# A nanobody against a DUF3060 protein from Streptomyces tanashiensis

Target sequence: MAVDASRLTHTCAAADSVKVTAESAKVTLLGACASVVVEGLNNRLWVTATKVLEFTLFSEDNVAFCRSFPDDVTVMGLRNLPIACRER

Starting nanobody: EVQLVESGGGVVQPGRSLRLSCAASGFTFSEYAMHWVRQAPGKGLEWIGNIDSGGSTDYNPSLKSLVTISRDDSTNTLYLQMNSLRAEDTAIYYCARFGGPGGDPFDPDGPEYWGKGTLVTVSS

The predicted pose of the binder on its target:
């Protein structure tokens, strides 16, 4: 799945792979994704859960908040930030 | 005007401990979750952890045993305690506010504020 809209809410199925190529988008991903890949500029992501989180070499200034920290995180590109805060 | 100013960085030997401070002004500090983020030379940003308005903390799992975040709302100060420092902990350390009032740790629609950073060098 590719995300190119300025604002999107999507509920992942367990096998879903999401790629964000937008610029300045606000993306909410509900459920548990298999992977989230960010290849855009200045995007803000709220992610409930994903196994894989990647910021590609071409991505810049993105922030992804994950309610649970992903199993695999790869941060390339410039000024990209994965953060997490478990809700108790 | 929101301002965040980190201090306490410097050169330390491996195995030592260091406490960083972040002085906050321009907002009601006690109402916001606060974050620590670091960036090692030539590397990407690495989230260290946060502390919510109630004092509960969450940490990057890879750093959980090495760091402690605390806050003092009476002095508007955020702290990062780092123990058993290693060469790979050499980085610029930033404090940041990503959320809105009421303790939300991240607001994708809200403003984000970063400090200027403080450099920690772990070297023999």
């Amino acid at each position: 799945m590719a995300v190119d809209a300025s604002r999107l809410t999507h509920t992942c199925a367990a096998a879903d792979s999401v790629k964000v190529t937008a610029e300045s988008a606000k993306v909410t991903l509900l459920g548990a994704c298999a992977s989230v890949v960010v290849e855009g500029l200045n995007n803000r992501l709220w992610v409930t859960a994903t196994k894989v989180l990647e910021f590609t070499l071409f991505s810049e200034d993105n922030v992804a908040f994950c309610r649970s920290f992903p199993d695999d995180v790869t941060v390339m590109g410039l000024r990209n930030l994965p953060i997490a805060c478990r809700e108790r | 005007e929101v301002q965040l100013v980190e201090s306490g960085g410097g050169v330390v030997q491996p195995g030592r401990s260091l406490r960083l401070s972040c002085a906050a002004s321009g907002f009601t500090f006690s109402e916001y979750a606060m974050h620590w983020v670091r960036q090692a030379p030539g590397k990407g940003l690495e989230w260290i952890g946060n502390i919510d308005s109630g004092g509960s903390t969450d940490y990057n799992p890879s750093l959980k045993s090495l760091v402690t975040i605390s806050r003092d709302d009476s002095t508007n100060t955020l702290y990062l305690q780092m123990n058993s420092l290693r060469a790979e902990d050499t980085a610029i350390y930033y404090c940041a506010r990503f959320g809105g009032p009421g303790g939300d740790p991240f607001d994708p629609d809200g403003p984000e504020y970063w400090g200027k950073g403080t450099l920690v060098t772990v070297s023999s």

The site on this DUF3060 domain-containing protein combines hydrophobic strand residues (Trp46, Phe65, Leu81, Ile83) with basic ones (Arg7, Lys26, Arg44, Arg86). The binder meets it with its framework, CDR2 and CDR3.

All structures and binding changes here are a model's predictions, not measurements. Numbering is sequential along each chain. Each mutant is built from, and compared with, the best design so far, called the reference.

## CDR2 and CDR3 across the site

The first mutant carries D58W, P105F and P108D. Binder Asp58 forms a salt bridge with target Arg86, Pro105 rests on target Phe65, and Pro108 grazes target Lys26 and Arg44. Predicted engagement is comparable to the reference, which stays. In a shifted pose, Trp58 lies against target Arg67 and Ala84 through Arg86, and Phe105 meets target Trp46. New packing may offset the lost bridge.

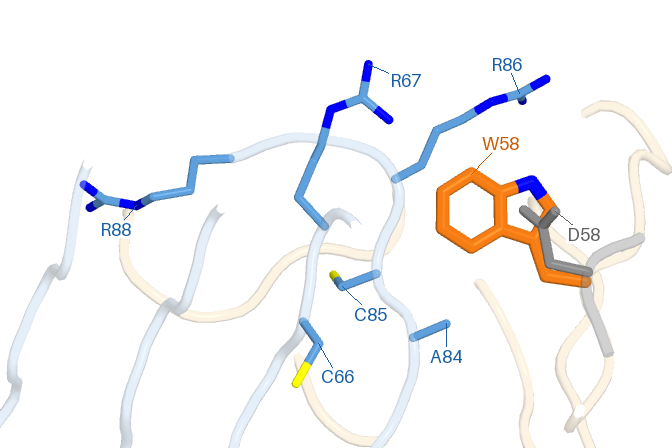
D58W, with the old side chain gray, the new one orange, and target residues including Arg67 and Arg86 blue. Dashes in these pictures mark polar contacts in a single prediction; a bond that most other predictions lack is treated as absent in the text.

Next come G103P, P105Y and E112R. Gly103 has no steady partner, Pro105 touches target Phe65, and Glu112 pairs with target Arg44. The swaps weaken the modelled association. The pose moves, Tyr105 finds no lasting contact, and Arg112 sits near target Arg44, suggesting that repulsion replaces attraction.

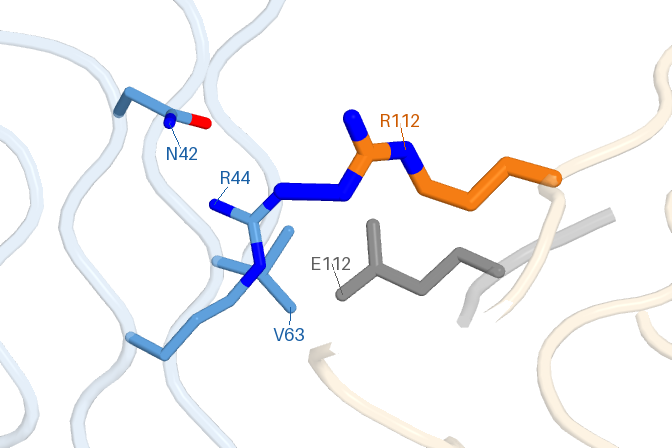
E112R beside target Asn42, Arg44 and Val63.

F106Y, G110S and E112A change the same glutamate, the noncontacting Gly110, and Phe106, which lies against target Arg44, Val63, Phe65 and Ile83. This mutant is expected to bind less strongly. Tyr106 packs only against target Trp46, and Ala112 cannot form a salt bridge. Either change could contribute.

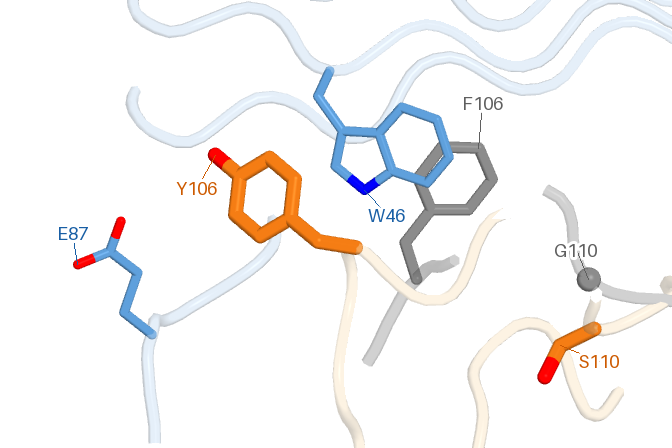
F106Y and G110S with target Trp46 and Glu87, the old binder overlaid on the new pose.

T57Q and G110A replace two residues without steady target contacts. Predicted engagement improves, and this mutant becomes the reference. Neither new residue gains a partner, but the pose shifts, bringing binder Phe98 onto target Phe65 and binder Pro108 onto target Trp46. The effect may be indirect, perhaps through loop shape.

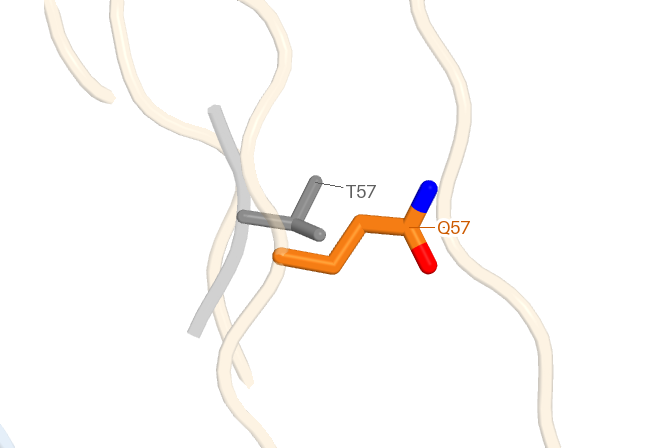
T57Q, with no target residue near enough to draw.

## The binder loops around target Trp46

F106R, D109N and E112P come together. Phe106 now touches target Trp46, Phe65 and Cys85, while Asp109 pairs with target Arg7 and Lys26, and Glu112 with target Arg44. The computed association weakens greatly. Arg106 keeps target Trp46 and pairs with target Glu87, but this apparently cannot replace the lost packing and the bridges from both acids.

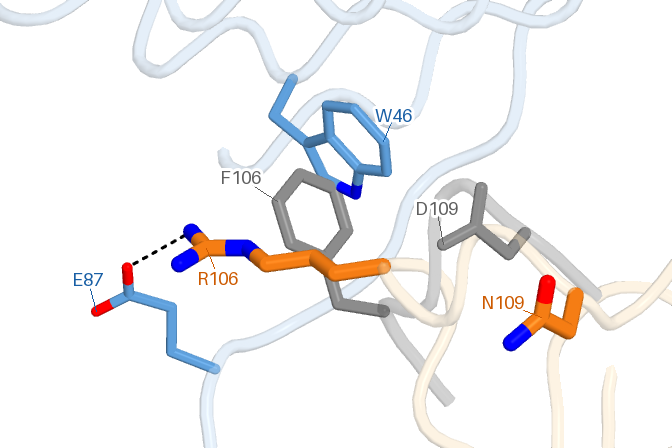
F106R and D109N with target Trp46 and Glu87, the old binder overlaid on the new pose.

H35Y, D58T and F106Q alter the same phenylalanine, the aspartate paired with target Arg86, and CDR1's His35, which brushes target Ile83 and Ala84. Binding is expected to be weaker. Tyr35 meets target Ile83 and Thr58 target Ala84, but the salt bridge disappears and Gln106 retains only target Trp46. The losses seem to outweigh the gains.

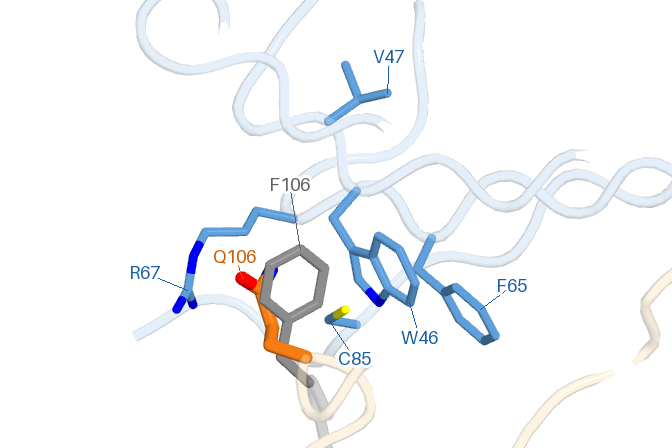
F106Q among target Trp46, Phe65 and Cys85.

The next swaps are A33S, P105G and P108E. Ala33 in CDR1 has no stable contact, Pro105 touches target Cys85, and Pro108 rests on target Trp46 with a backbone hydrogen bond to target Lys26. Predicted engagement improves, and all three are carried forward. Glu108 pairs with target Arg7 and lies against Lys26, while binder Asp104 gains a hydrogen bond to the backbone of target Arg86. An acid plausibly suits this basic patch, though its share of the gain is not isolated.

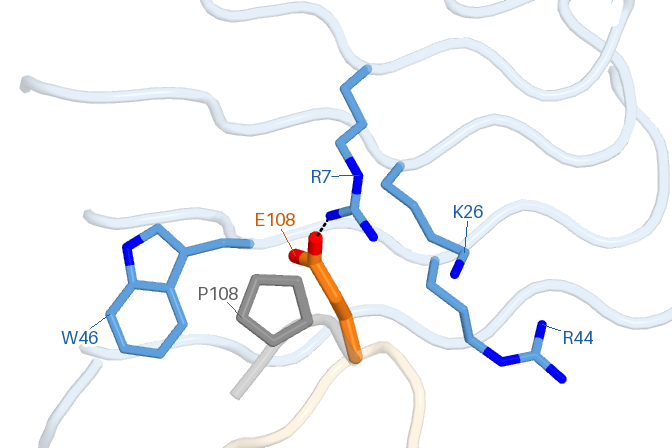
P108E near target Arg7, Lys26, Arg44 and Trp46.

S53T, Q57T and F106R follow. Ser53 has no steady partner, Gln57 skims target Arg86, and Phe106 contacts target Trp46, Phe65, Cys85 and Arg88. The modelled association is about unchanged, and the reference stays. All three new residues touch the target only lightly. New hydrogen bonds from binder Asn50 and Gly105 may compensate for the missing ring.

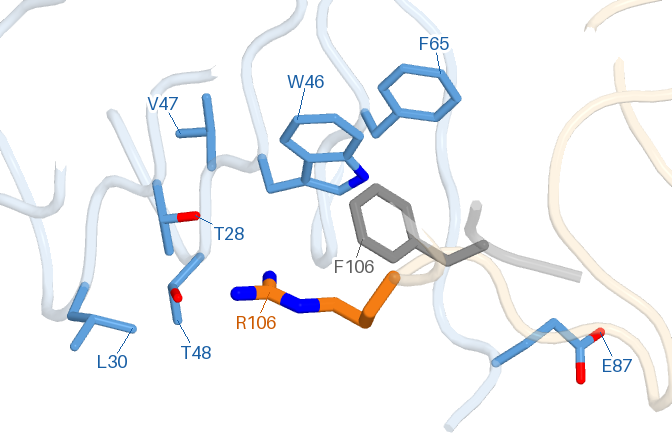
F106R with target Thr28, Trp46, Phe65 and Glu87.

## CDR3 at the hydrophobic strands and basic patch

F98I changes a single CDR3 residue, which sits on target Leu81 and Ile83. The mutant is expected to bind more strongly and becomes the reference. Ile98 keeps target Ile83 and trades Leu81 for Phe65. A smaller, branched hydrophobic side chain probably fits this space better.

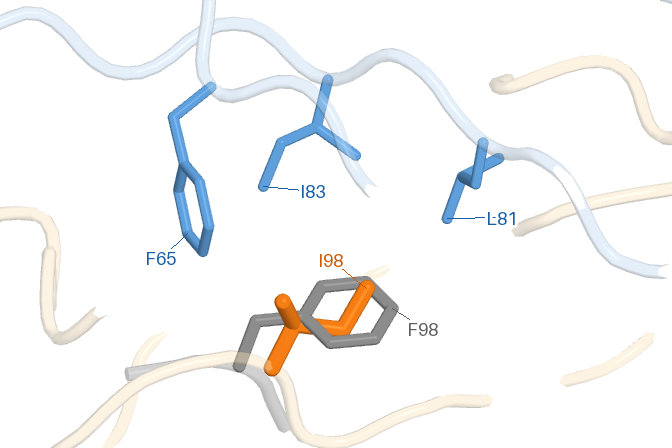
F98I against target Phe65, Leu81 and Ile83.

F106R and E108W replace the ring on target Trp46 and Phe65 and the acid paired with target Arg7. Predicted engagement falls far below the reference. Trp108 packs broadly, including against target Lys26, Arg44 and Phe65, but the bridge is gone and Arg106 holds only target Trp46. Since F106R was tolerated in another combination, suspicion falls on E108W or on the pairing.

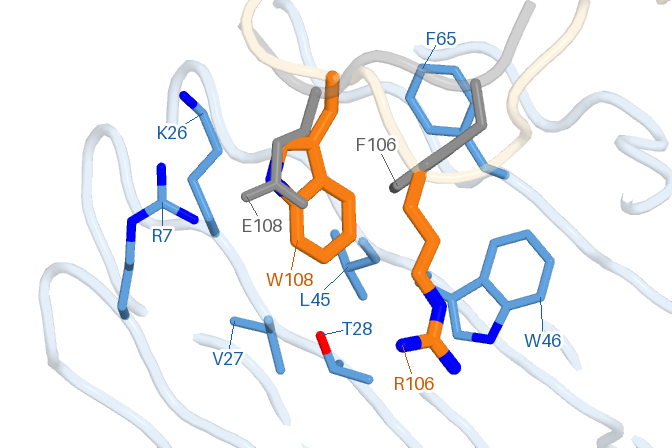
E108W and F106R with target Arg7, Lys26, Trp46 and Phe65.

E108P and E112D change the acids paired with target Arg7 and Arg44, respectively. They sharply weaken the computed association. Asp112 keeps its bridge, Pro108 retains only target Lys26, and binder Asp104 loses its hydrogen bonds to the target backbone. The cost may therefore be spread along the loop.

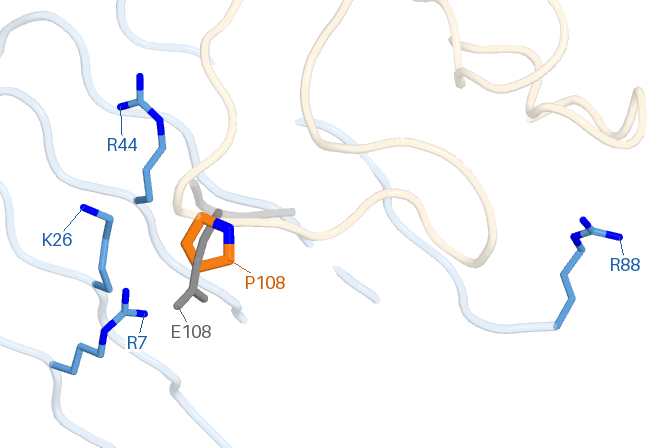
E108P near target Arg7, Lys26 and Arg44.

I98W replaces the isoleucine lying against target Phe65 and Ile83. Binding is expected to be much weaker. Trp98 contacts target Leu81 and Ile83, while binder Trp114 loses its hold on that leucine. The bulky ring may crowd its neighbours, consistent with isoleucine also outperforming phenylalanine.

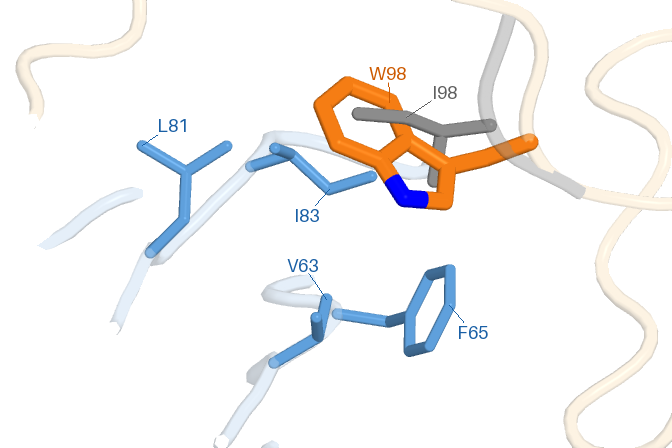
I98W among target Val63, Phe65, Leu81 and Ile83.

Q57T, I98F and E108P restore three starting residues. Gln57 grazes target Arg86, Ile98 touches target Phe65 and Ile83, and Glu108 pairs with target Arg7. Predicted engagement is reduced. Phe98 keeps both partners and adds target Leu81, while Pro108 exchanges the bridge for packing on target Trp46 and a backbone hydrogen bond to Lys26. Poorer fit and the lost charge may both matter.

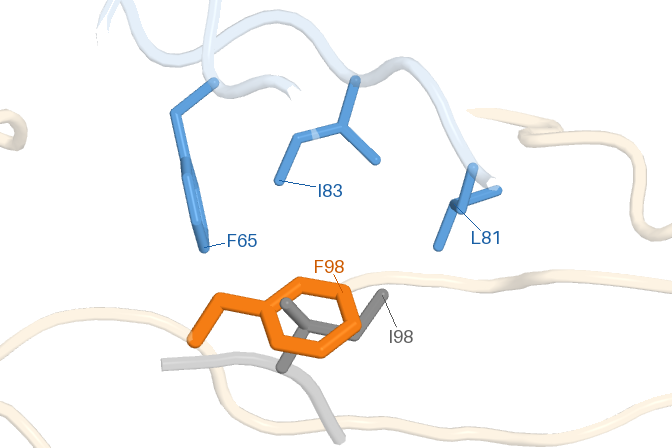
I98F against target Phe65, Leu81 and Ile83.

E108R alone reverses the charge beside target Arg7 and Lys26. It greatly weakens the modelled association. Arg108 hydrogen-bonds to target Lys26 and Thr28 and meets Trp46, but the Arg7 bridge is lost, as is binder Asp58's bridge to target Arg86. A positive charge appears poorly suited to this basic patch.

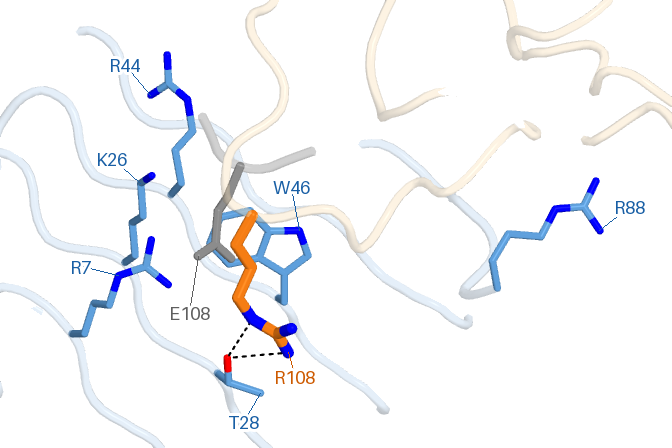
E108R with target Arg7, Lys26, Thr28 and Trp46.

F106Y, E108P and E112L replace the ring on target Trp46 and the acids paired with target Arg7 and Arg44. The mutant is expected to bind about as strongly, so the reference stays. Tyr106 preserves the ring's contacts, Pro108 lies against target Lys26 and Arg44, and Leu112 meets target Val63. Packing can apparently stand in for both salt bridges in this combination.

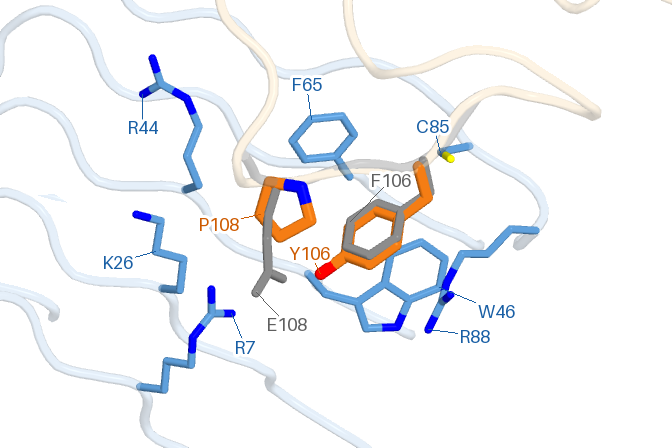
F106Y and E108P with target Lys26, Arg44, Trp46, Phe65 and Arg88.

F106I, E108R and D109R change that ring and both acids facing target Arg7 and Lys26. Predicted engagement drops steeply. Ile106 only brushes target Trp46 and Glu87, Arg108 rests on that tryptophan, and Arg109 hardly reaches target Lys26. Charge reversal is a likely cause, given the result for E108R alone.

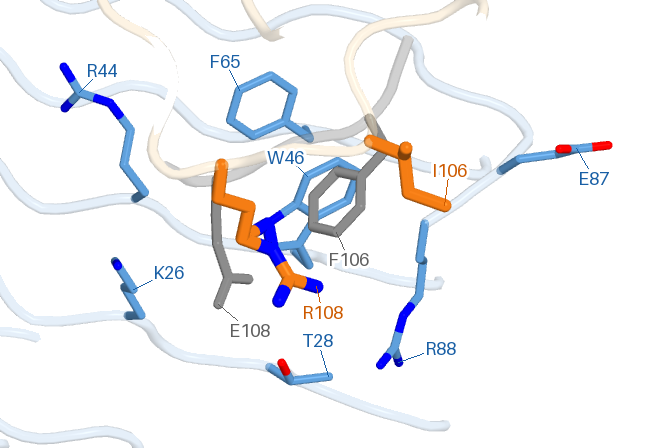
E108R and F106I with target Lys26, Trp46, Phe65 and Glu87.

## The whole interface

The best design carries A33S, T57Q, F98I, P105G, P108E and G110A. Its predicted binding is far better than the starting nanobody's, and its interface is modelled with confidence.

Final nanobody: EVQLVESGGGVVQPGRSLRLSCAASGFTFSEYSMHWVRQAPGKGLEWIGNIDSGGSQDYNPSLKSLVTISRDDSTNTLYLQMNSLRAEDTAIYYCARIGGPGGDGFDEDAPEYWGKGTLVTVSS

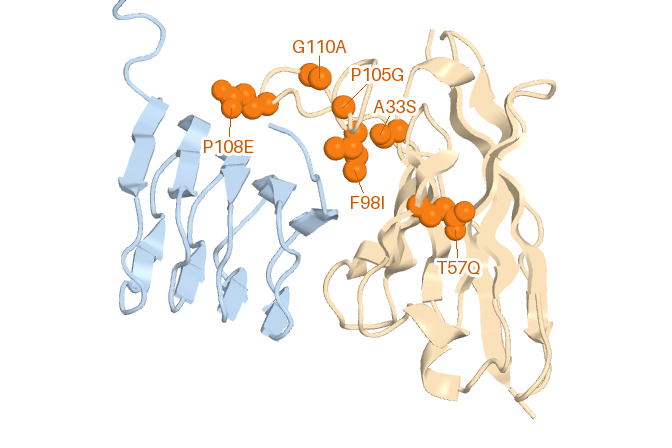
The final complex, with the target pale blue, the binder pale orange, and side chains that differ from the start as orange spheres.

The predictions favor a hydrophobic centre flanked by acids. Binder Val37, Leu45, Trp47 and Trp114, never varied here, cover target Leu81 through Ala84. Beside them, position 98 does best with isoleucine rather than a larger aromatic. At 106, phenylalanine or, in one combination, tyrosine spans target Trp46, Phe65, Cys85 and Arg88, although one mutant holds level without a ring.

Around this centre, binder Glu108 and Asp109 face target Arg7 and Lys26, binder Glu112 pairs with target Arg44, and binder Asp58 with target Arg86. Binder Asp104 holds the target backbone at Arg86 and Glu87. The predictions argue most clearly against tryptophan at 98 and arginine at 108. Combined swaps also caution against arginine at 109 or 112, and against removing these acids unless new packing makes up for them.